Mutations in a nanobody against a Bacteroidota DUF3303 domain-containing protein

A tryptophan on a short helix was the landmark of this site on the DUF3303 domain-containing protein from Bacteroidota. Nearby lay another helix, a loop and a strand, all carrying charged residues. The structures and binding effects described here were computed, and only experiments could confirm them.

Target sequence: MKLTDSCAGFSKLRIQWIYYRFKLRLKTVVMARYLVEVSHSADKIECLRSIQIFLSTGSHFLTNADWGCLDGEHKAWFIMEVDSKDEALRIVPSFYWKDTKITLLNKFKLKEVEELLRQHRV

Starting nanobody sequence: QVQLVESGGGLVQAGGSLRLSCTASGYTISDYAMAWYRQAPGKERELVAAISSSGLTDYADSVKGRFTISRDNTKNTVSLQMDSLKPEDTAVYYCNAWKGYRPRNPGNDFWGQGTQVTVSS

Predicted structure:
Amino acid sequence: MKLTDSCAGFSKLRIQWIYYRFKLRLKTVVMARYLVEVSHSADKIECLRSIQIFLSTGSHFLTNADWGCLDGEHKAWFIMEVDSKDEALRIVPSFYWKDTKITLLNKFKLKEVEELLRQHRV
Amino acid sequence: QVQLVESGGGLVQAGGSLRLSCTASGYTISDYAMAWYRQAPGKERELVAAISSSGLTDYADSVKGRFTISRDNTKNTVSLQMDSLKPEDTAVYYCNAWKGYRPRNPGNDFWGQGTQVTVSS
């Protein structure tokens, strides 16, 4: 994870410990949320072929993907709750694997963030 | 920089077997997805088999049940076992590696030089 410039005031040891605690919490969760992003060609015919492929699979996730093509963003997105990036990748046809980005998602609660920030100030 | 070297190609009779190997040098393949592509004369290069960095595999329909892709991260190799070979499998086979779970770009998409596979009837 790349630290932002706005974190320059934190001690390196405290920042590492904060990320470690978040990673431990995430690791004890059996399932995690992953954003799957599949890029496709800007060519209109190739875009339609990609949409056709997704809609013609038996996959609930591929048939319900969100598309950005009409906004000039030639990508499809869906979110899965699974136990690994490979489980998310499994439903994507291998033709698209090189054009697929998978991002682990997490949520934060305000109280947790405020507590961690308060500990840093101490 | 990843460099990929294929080996194991050659001439074989229909129904025979070959095992292709692809060895990476200068870097470890543990974070890379790997694939075999092939290109016959006058045809477009096509995906044959792919394996993710953690071992998830997939195959083109034309080779399912006959070809097996595998990786050995300790030897920095990916292999393609080709059984029940047919004349239509004749092509130059290329090893390909890319950093998994990320969009393709030139800085993380590497190709070998290719190895010829010829299947005679």

Residues were numbered sequentially along each chain, without an antibody numbering scheme. Each step mutated the binder's best design so far, called the parent.

Step 1. The L56->E change seemed to hurt predicted binding badly. In CDR2, L56 had rested against target D86, L89, R90 and W97, whereas the glutamate variant could not be placed reliably. A negative charge probably suited neither the nonpolar part of this patch nor the neighbouring D86. The mutation was dropped.

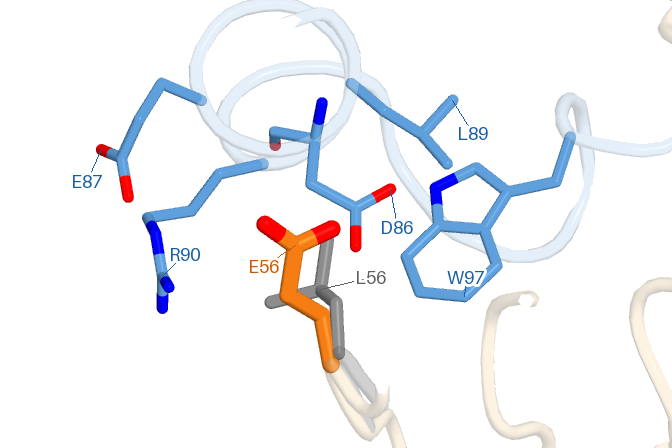
L56->E laid onto the parent's pose near target D86, L89, R90 and W97, with the old side chain gray, the new one orange and target residues blue. These views use one predicted model apiece and draw its polar contacts as dashes; only those that persist from model to model count as bonds in the text.

Step 2. The Y101->L form was predicted to grip the target far less tightly. This CDR3 tyrosine had packed against target K85 and I102, hydrogen-bonded to D86 and paired its backbone with I102. With leucine, no dependable binding arrangement emerged, perhaps because both ring and hydroxyl were gone. Tyrosine stayed.

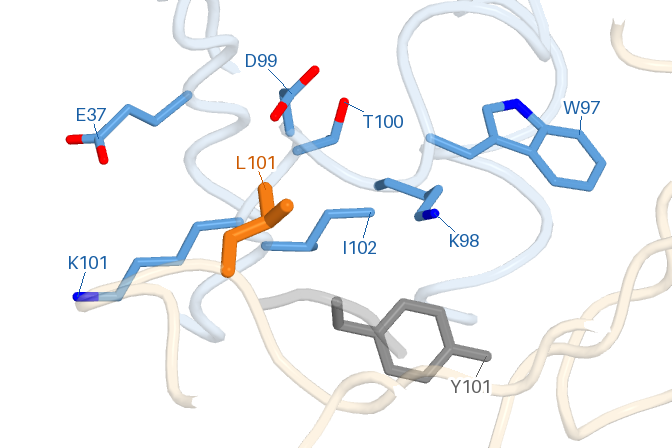
Y101->L laid onto the parent's pose, with target E37 and W97 through I102.

Step 3. With M34->F in place, the binder plausibly bound better in the model, and it became the parent. Neither residue at this CDR1 position touched the target consistently, so contacts did not explain the gain. Phenylalanine may have filled the nanobody's core better and steadied its loops.

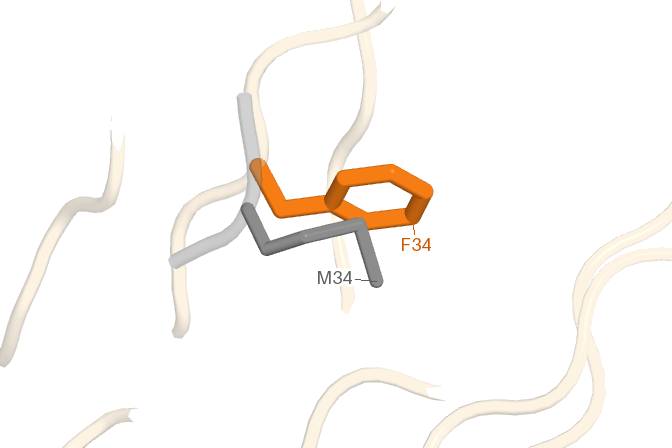
M34->F, with no target residue close enough to be drawn.

Step 4. The binder bearing P103->G outperformed the parent in predicted binding and replaced it. The CDR3 proline had leaned on target D99 and K101, while glycine made a backbone hydrogen bond with T100. Glycine is flexible and has the backbone NH that proline lacks, which probably helped the loop lie along the target's strand.

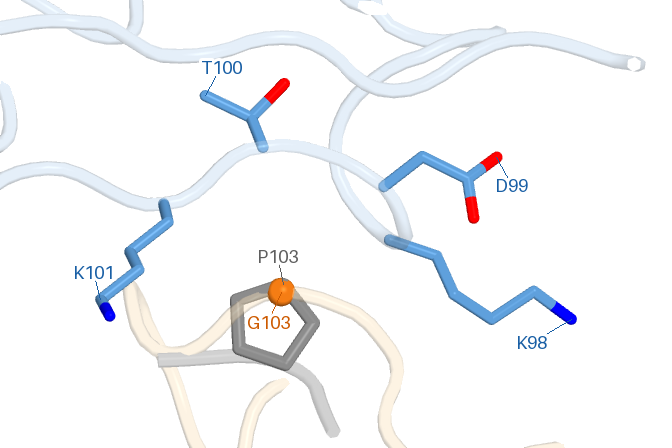
P103->G beside target K98, D99, T100 and K101.

Step 5. The G100->S + G103->P change seemed to hurt predicted binding and was discarded. Binder position 100 had no lasting target contact with either residue. The restored proline traded the backbone bond to target T100 for packing on K101, and binder Y101 gained contact with target L89. Step 4 suggested that proline was to blame, although serine was never tested alone.

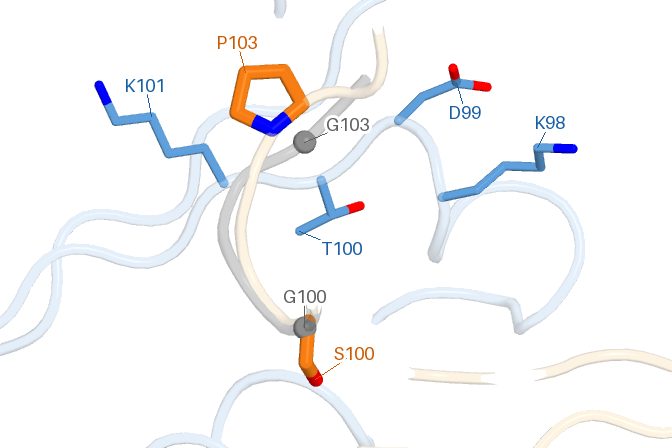
G100->S + G103->P beside target K98, D99, T100 and K101.

Step 6. The A50->L + L56->I form was expected to hold the target much less tightly. In CDR2, L50 reached target S94 as well as the W97 that alanine had touched, while I56 lost leucine's contact with L89. Binder L47 left target S94, S52 lost its bond to D86, and W98 left W97. Added bulk or altered branching may have disturbed a close fit. Neither mutation was kept.

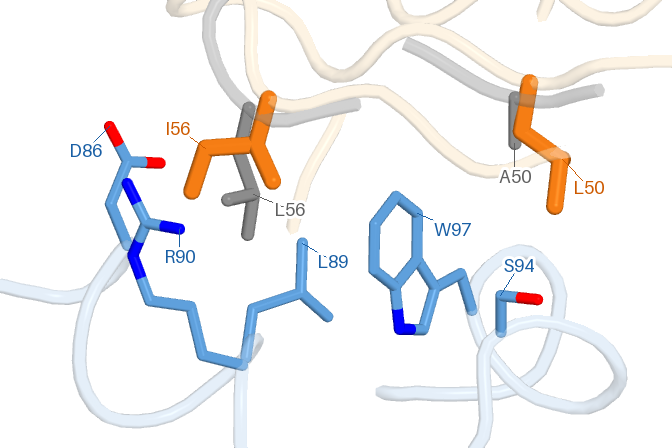
A50->L + L56->I with target D86, L89, R90, S94 and W97.

Step 7. With R104->N in place, the modelled binder plausibly bound far worse. The CDR3 arginine had formed a salt bridge with target D99 and, despite their like charges, packed against K98 and bonded to its backbone. Asparagine held none of these. Binder Y101 also shifted from target K85, D86 and I102 to E37, S39 and D99, suggesting that arginine had anchored the loop. R104 stayed.

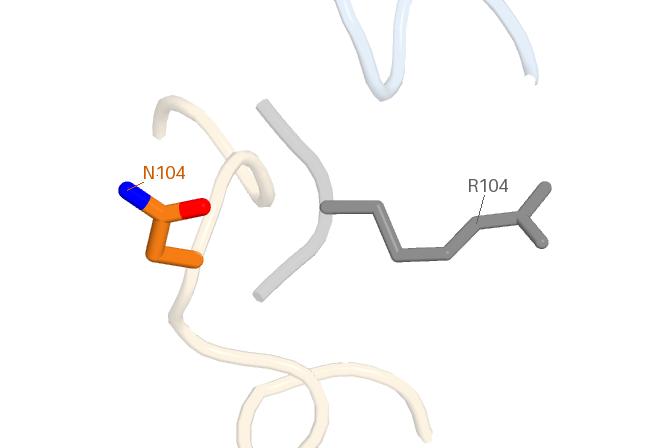
R104->N, with the old binder laid onto the new pose and no target residue near enough to draw.

Step 8. The binder bearing S52->R + D58->I fell far below the parent in predicted binding and was set aside. In CDR2, S52 had hydrogen-bonded to target D86, and D58 had bonded to S94 while touching S94 and W97. The variant's position on the target was uncertain. Crowding by arginine or loss of the aspartate's polar contact could each have contributed.

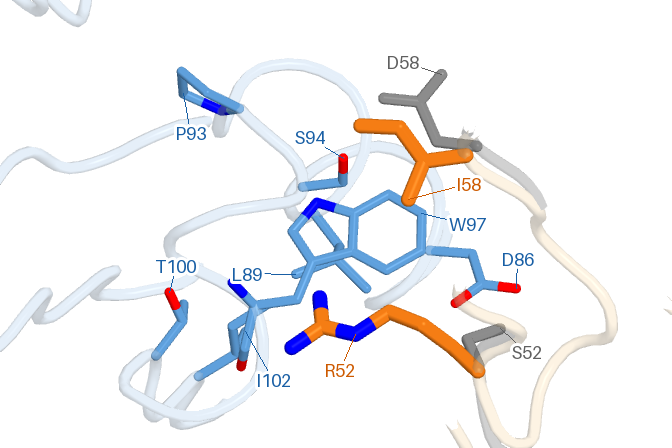
S52->R + D58->I laid onto the parent's pose near target D86, L89, S94 and W97.

Step 9. The Y101->W change appeared to do major harm to predicted binding. Tryptophan preserved the packing on target K85 and I102 and the backbone pairing, but the hydrogen bond to D86 vanished, as did binder L56's contact with D86. Together with step 2, this suggested that tyrosine's hydroxyl and shape mattered beyond hydrophobic bulk. Tyrosine was retained.

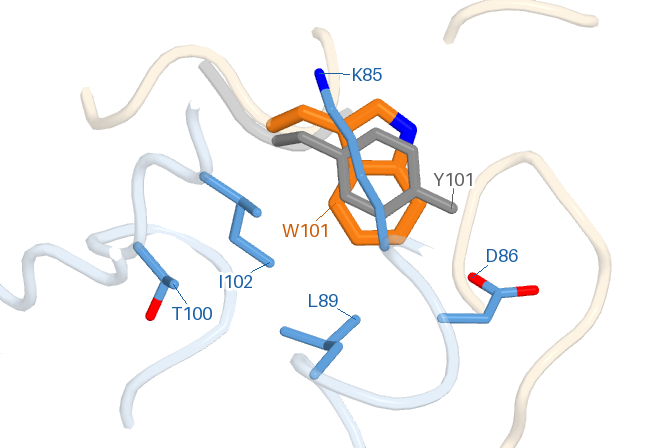
Y101->W with target K85, D86, L89, T100 and I102.

Step 10. The S52->K form was computed to grip far more weakly and was dropped. Serine had bonded to target D86, but the lysine variant found no convincing placement. Although lysine could in principle pair with aspartate, it was probably too long for this space, as arginine may have been in step 8.

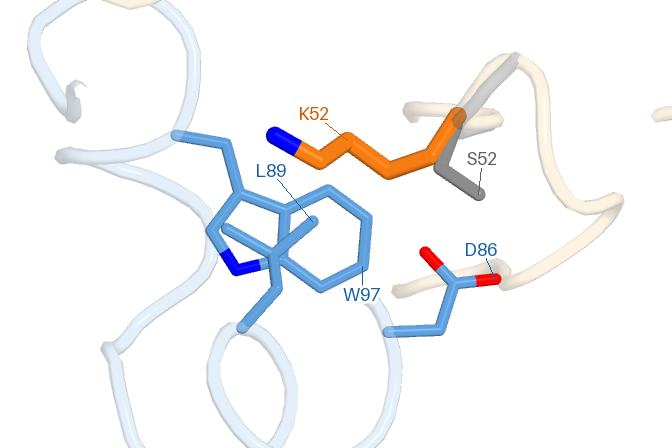
S52->K laid onto the parent's pose near target D86, L89 and W97.

Step 11. With S54->G + R102->Q in place, the binder plausibly bound better in the prediction, and both mutations were carried forward. In CDR2, glycine gave up serine's hydrogen bond and only grazed target D86. In CDR3, both arginine and glutamine just brushed target T100 and K101. No new contact explained the gain. An easier CDR2 turn or less positive charge near K101 might have helped, but the two were not separated.

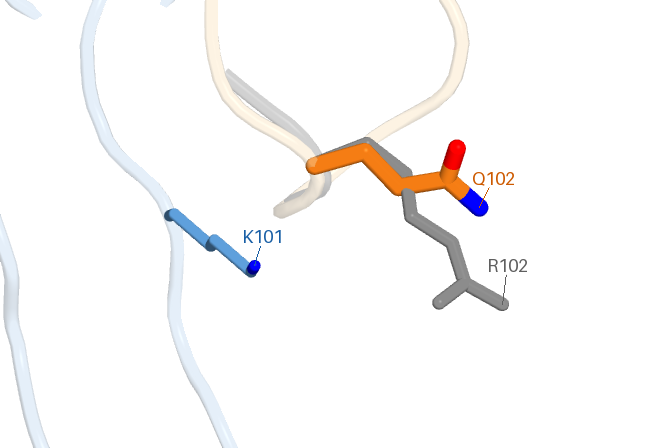
R102->Q beside target K101.

Step 12. The binder bearing G54->T underperformed the parent in predicted binding, even though threonine restored a hydrogen bond to target D86. The turn may have preferred glycine's backbone freedom to that bond, which would also fit step 11. Glycine stayed.

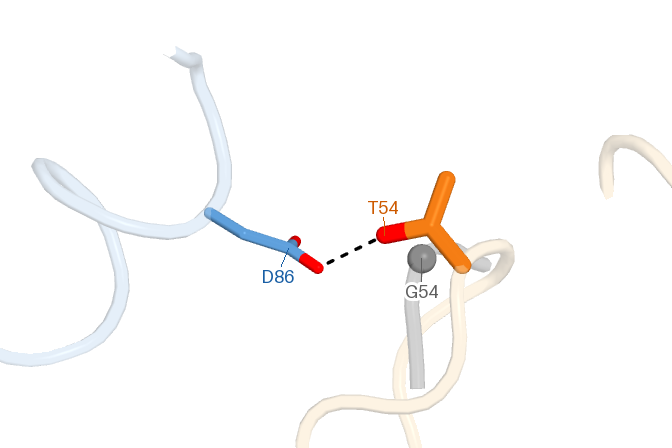
G54->T beside target D86.

Step 13. The G103->I change seemed to weaken predicted binding and was not kept. Like proline, isoleucine packed on target K101 and lacked the backbone bond to T100. Binder D109 also stopped packing on target K98. Since isoleucine has a backbone NH, glycine's advantage probably depended on its small size or flexibility.

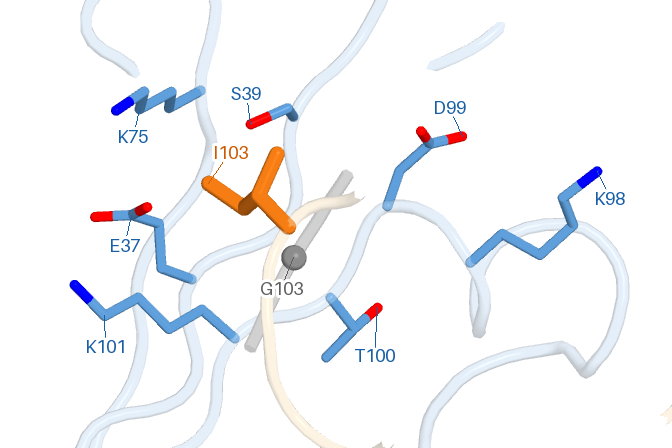
G103->I with nearby target residues including K98, D99, T100 and K101.

Step 14. The G55->E form was predicted to grip about as tightly as the parent, which was retained. Both residues at this CDR2 position had only marginal contact with target D86. The carboxylate probably faced solvent, which would explain why it was tolerated here but not at neighbouring position 56.

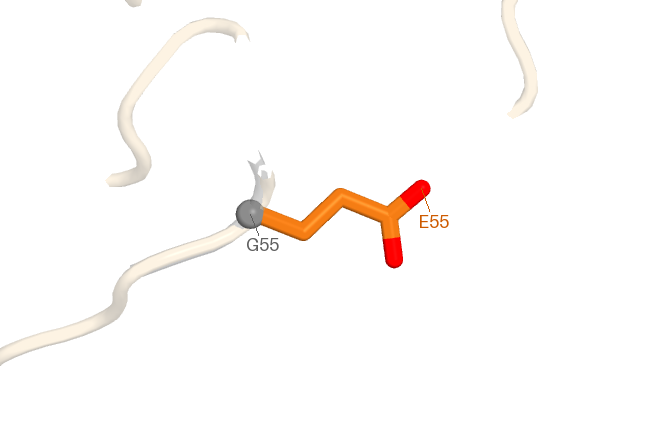
G55->E, with no target residue close enough to be shown.

Step 15. With A50->Y in place, the modelled binder plausibly bound worse, so alanine stayed. Tyrosine still touched target W97, but binder L47, W98 and D109 lost their packing on target S94, W97 and K98, respectively. The L47 and W98 losses echoed step 6, suggesting that bulk at position 50 held its neighbours away from the target.

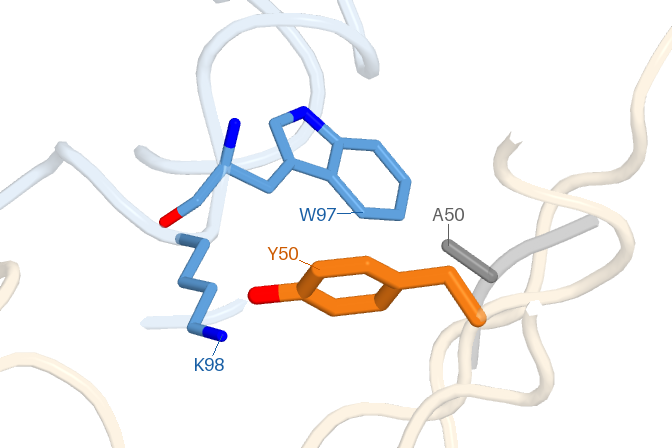
A50->Y with target W97 and K98.

Step 16. The binder bearing S52->H + L56->V trailed the parent badly in predicted binding and was discarded. Histidine exchanged serine's bond to target D86 for packing on L89 and W97. Valine, like isoleucine earlier, kept D86, R90 and W97 but missed L89. Either loss could have been responsible.

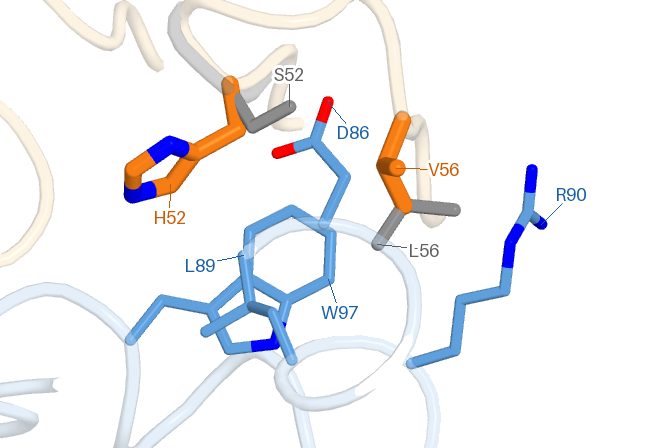
S52->H + L56->V with target D86, L89, R90 and W97.

The best design came from step 11 and carried M34->F + S54->G + R102->Q + P103->G. It was predicted to bind far better than the starting nanobody, with a confidently modelled interface.

Final nanobody sequence: QVQLVESGGGLVQAGGSLRLSCTASGYTISDYAFAWYRQAPGKERELVAAISSGGLTDYADSVKGRFTISRDNTKNTVSLQMDSLKPEDTAVYYCNAWKGYQGRNPGNDFWGQGTQVTVSS

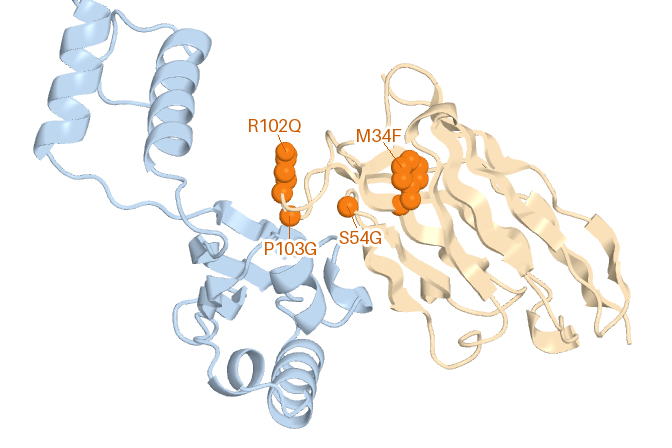
The final complex, with the target pale blue, the binder pale orange and side chains that differ from the start as orange spheres.

Around target W97 and the helix bearing D86, the predictions favored a close fit: a small alanine at binder position 50, leucine at 56 reaching L89, and a short serine at 52 bonding to D86. Binder L47, D58 and W98 completed the surface against target S94 and W97, though none was mutated alone.

Along the target's loop and strand, they favored tyrosine at binder position 101, bonding to D86 and pairing with I102, glycine at 103 against the T100 backbone, and arginine at 104 bridging to D99. Binder N96 and D109 supplied polar partners for target K98. Glycine at 54 and phenylalanine at 34 were also preferred, despite little or no target contact.

The predictions argued against bulk at binder positions 50, 52 and 103, a negative charge at 56, and replacing Y101 or R104. Beta-branched residues at 56 also fared poorly, though only in paired mutations.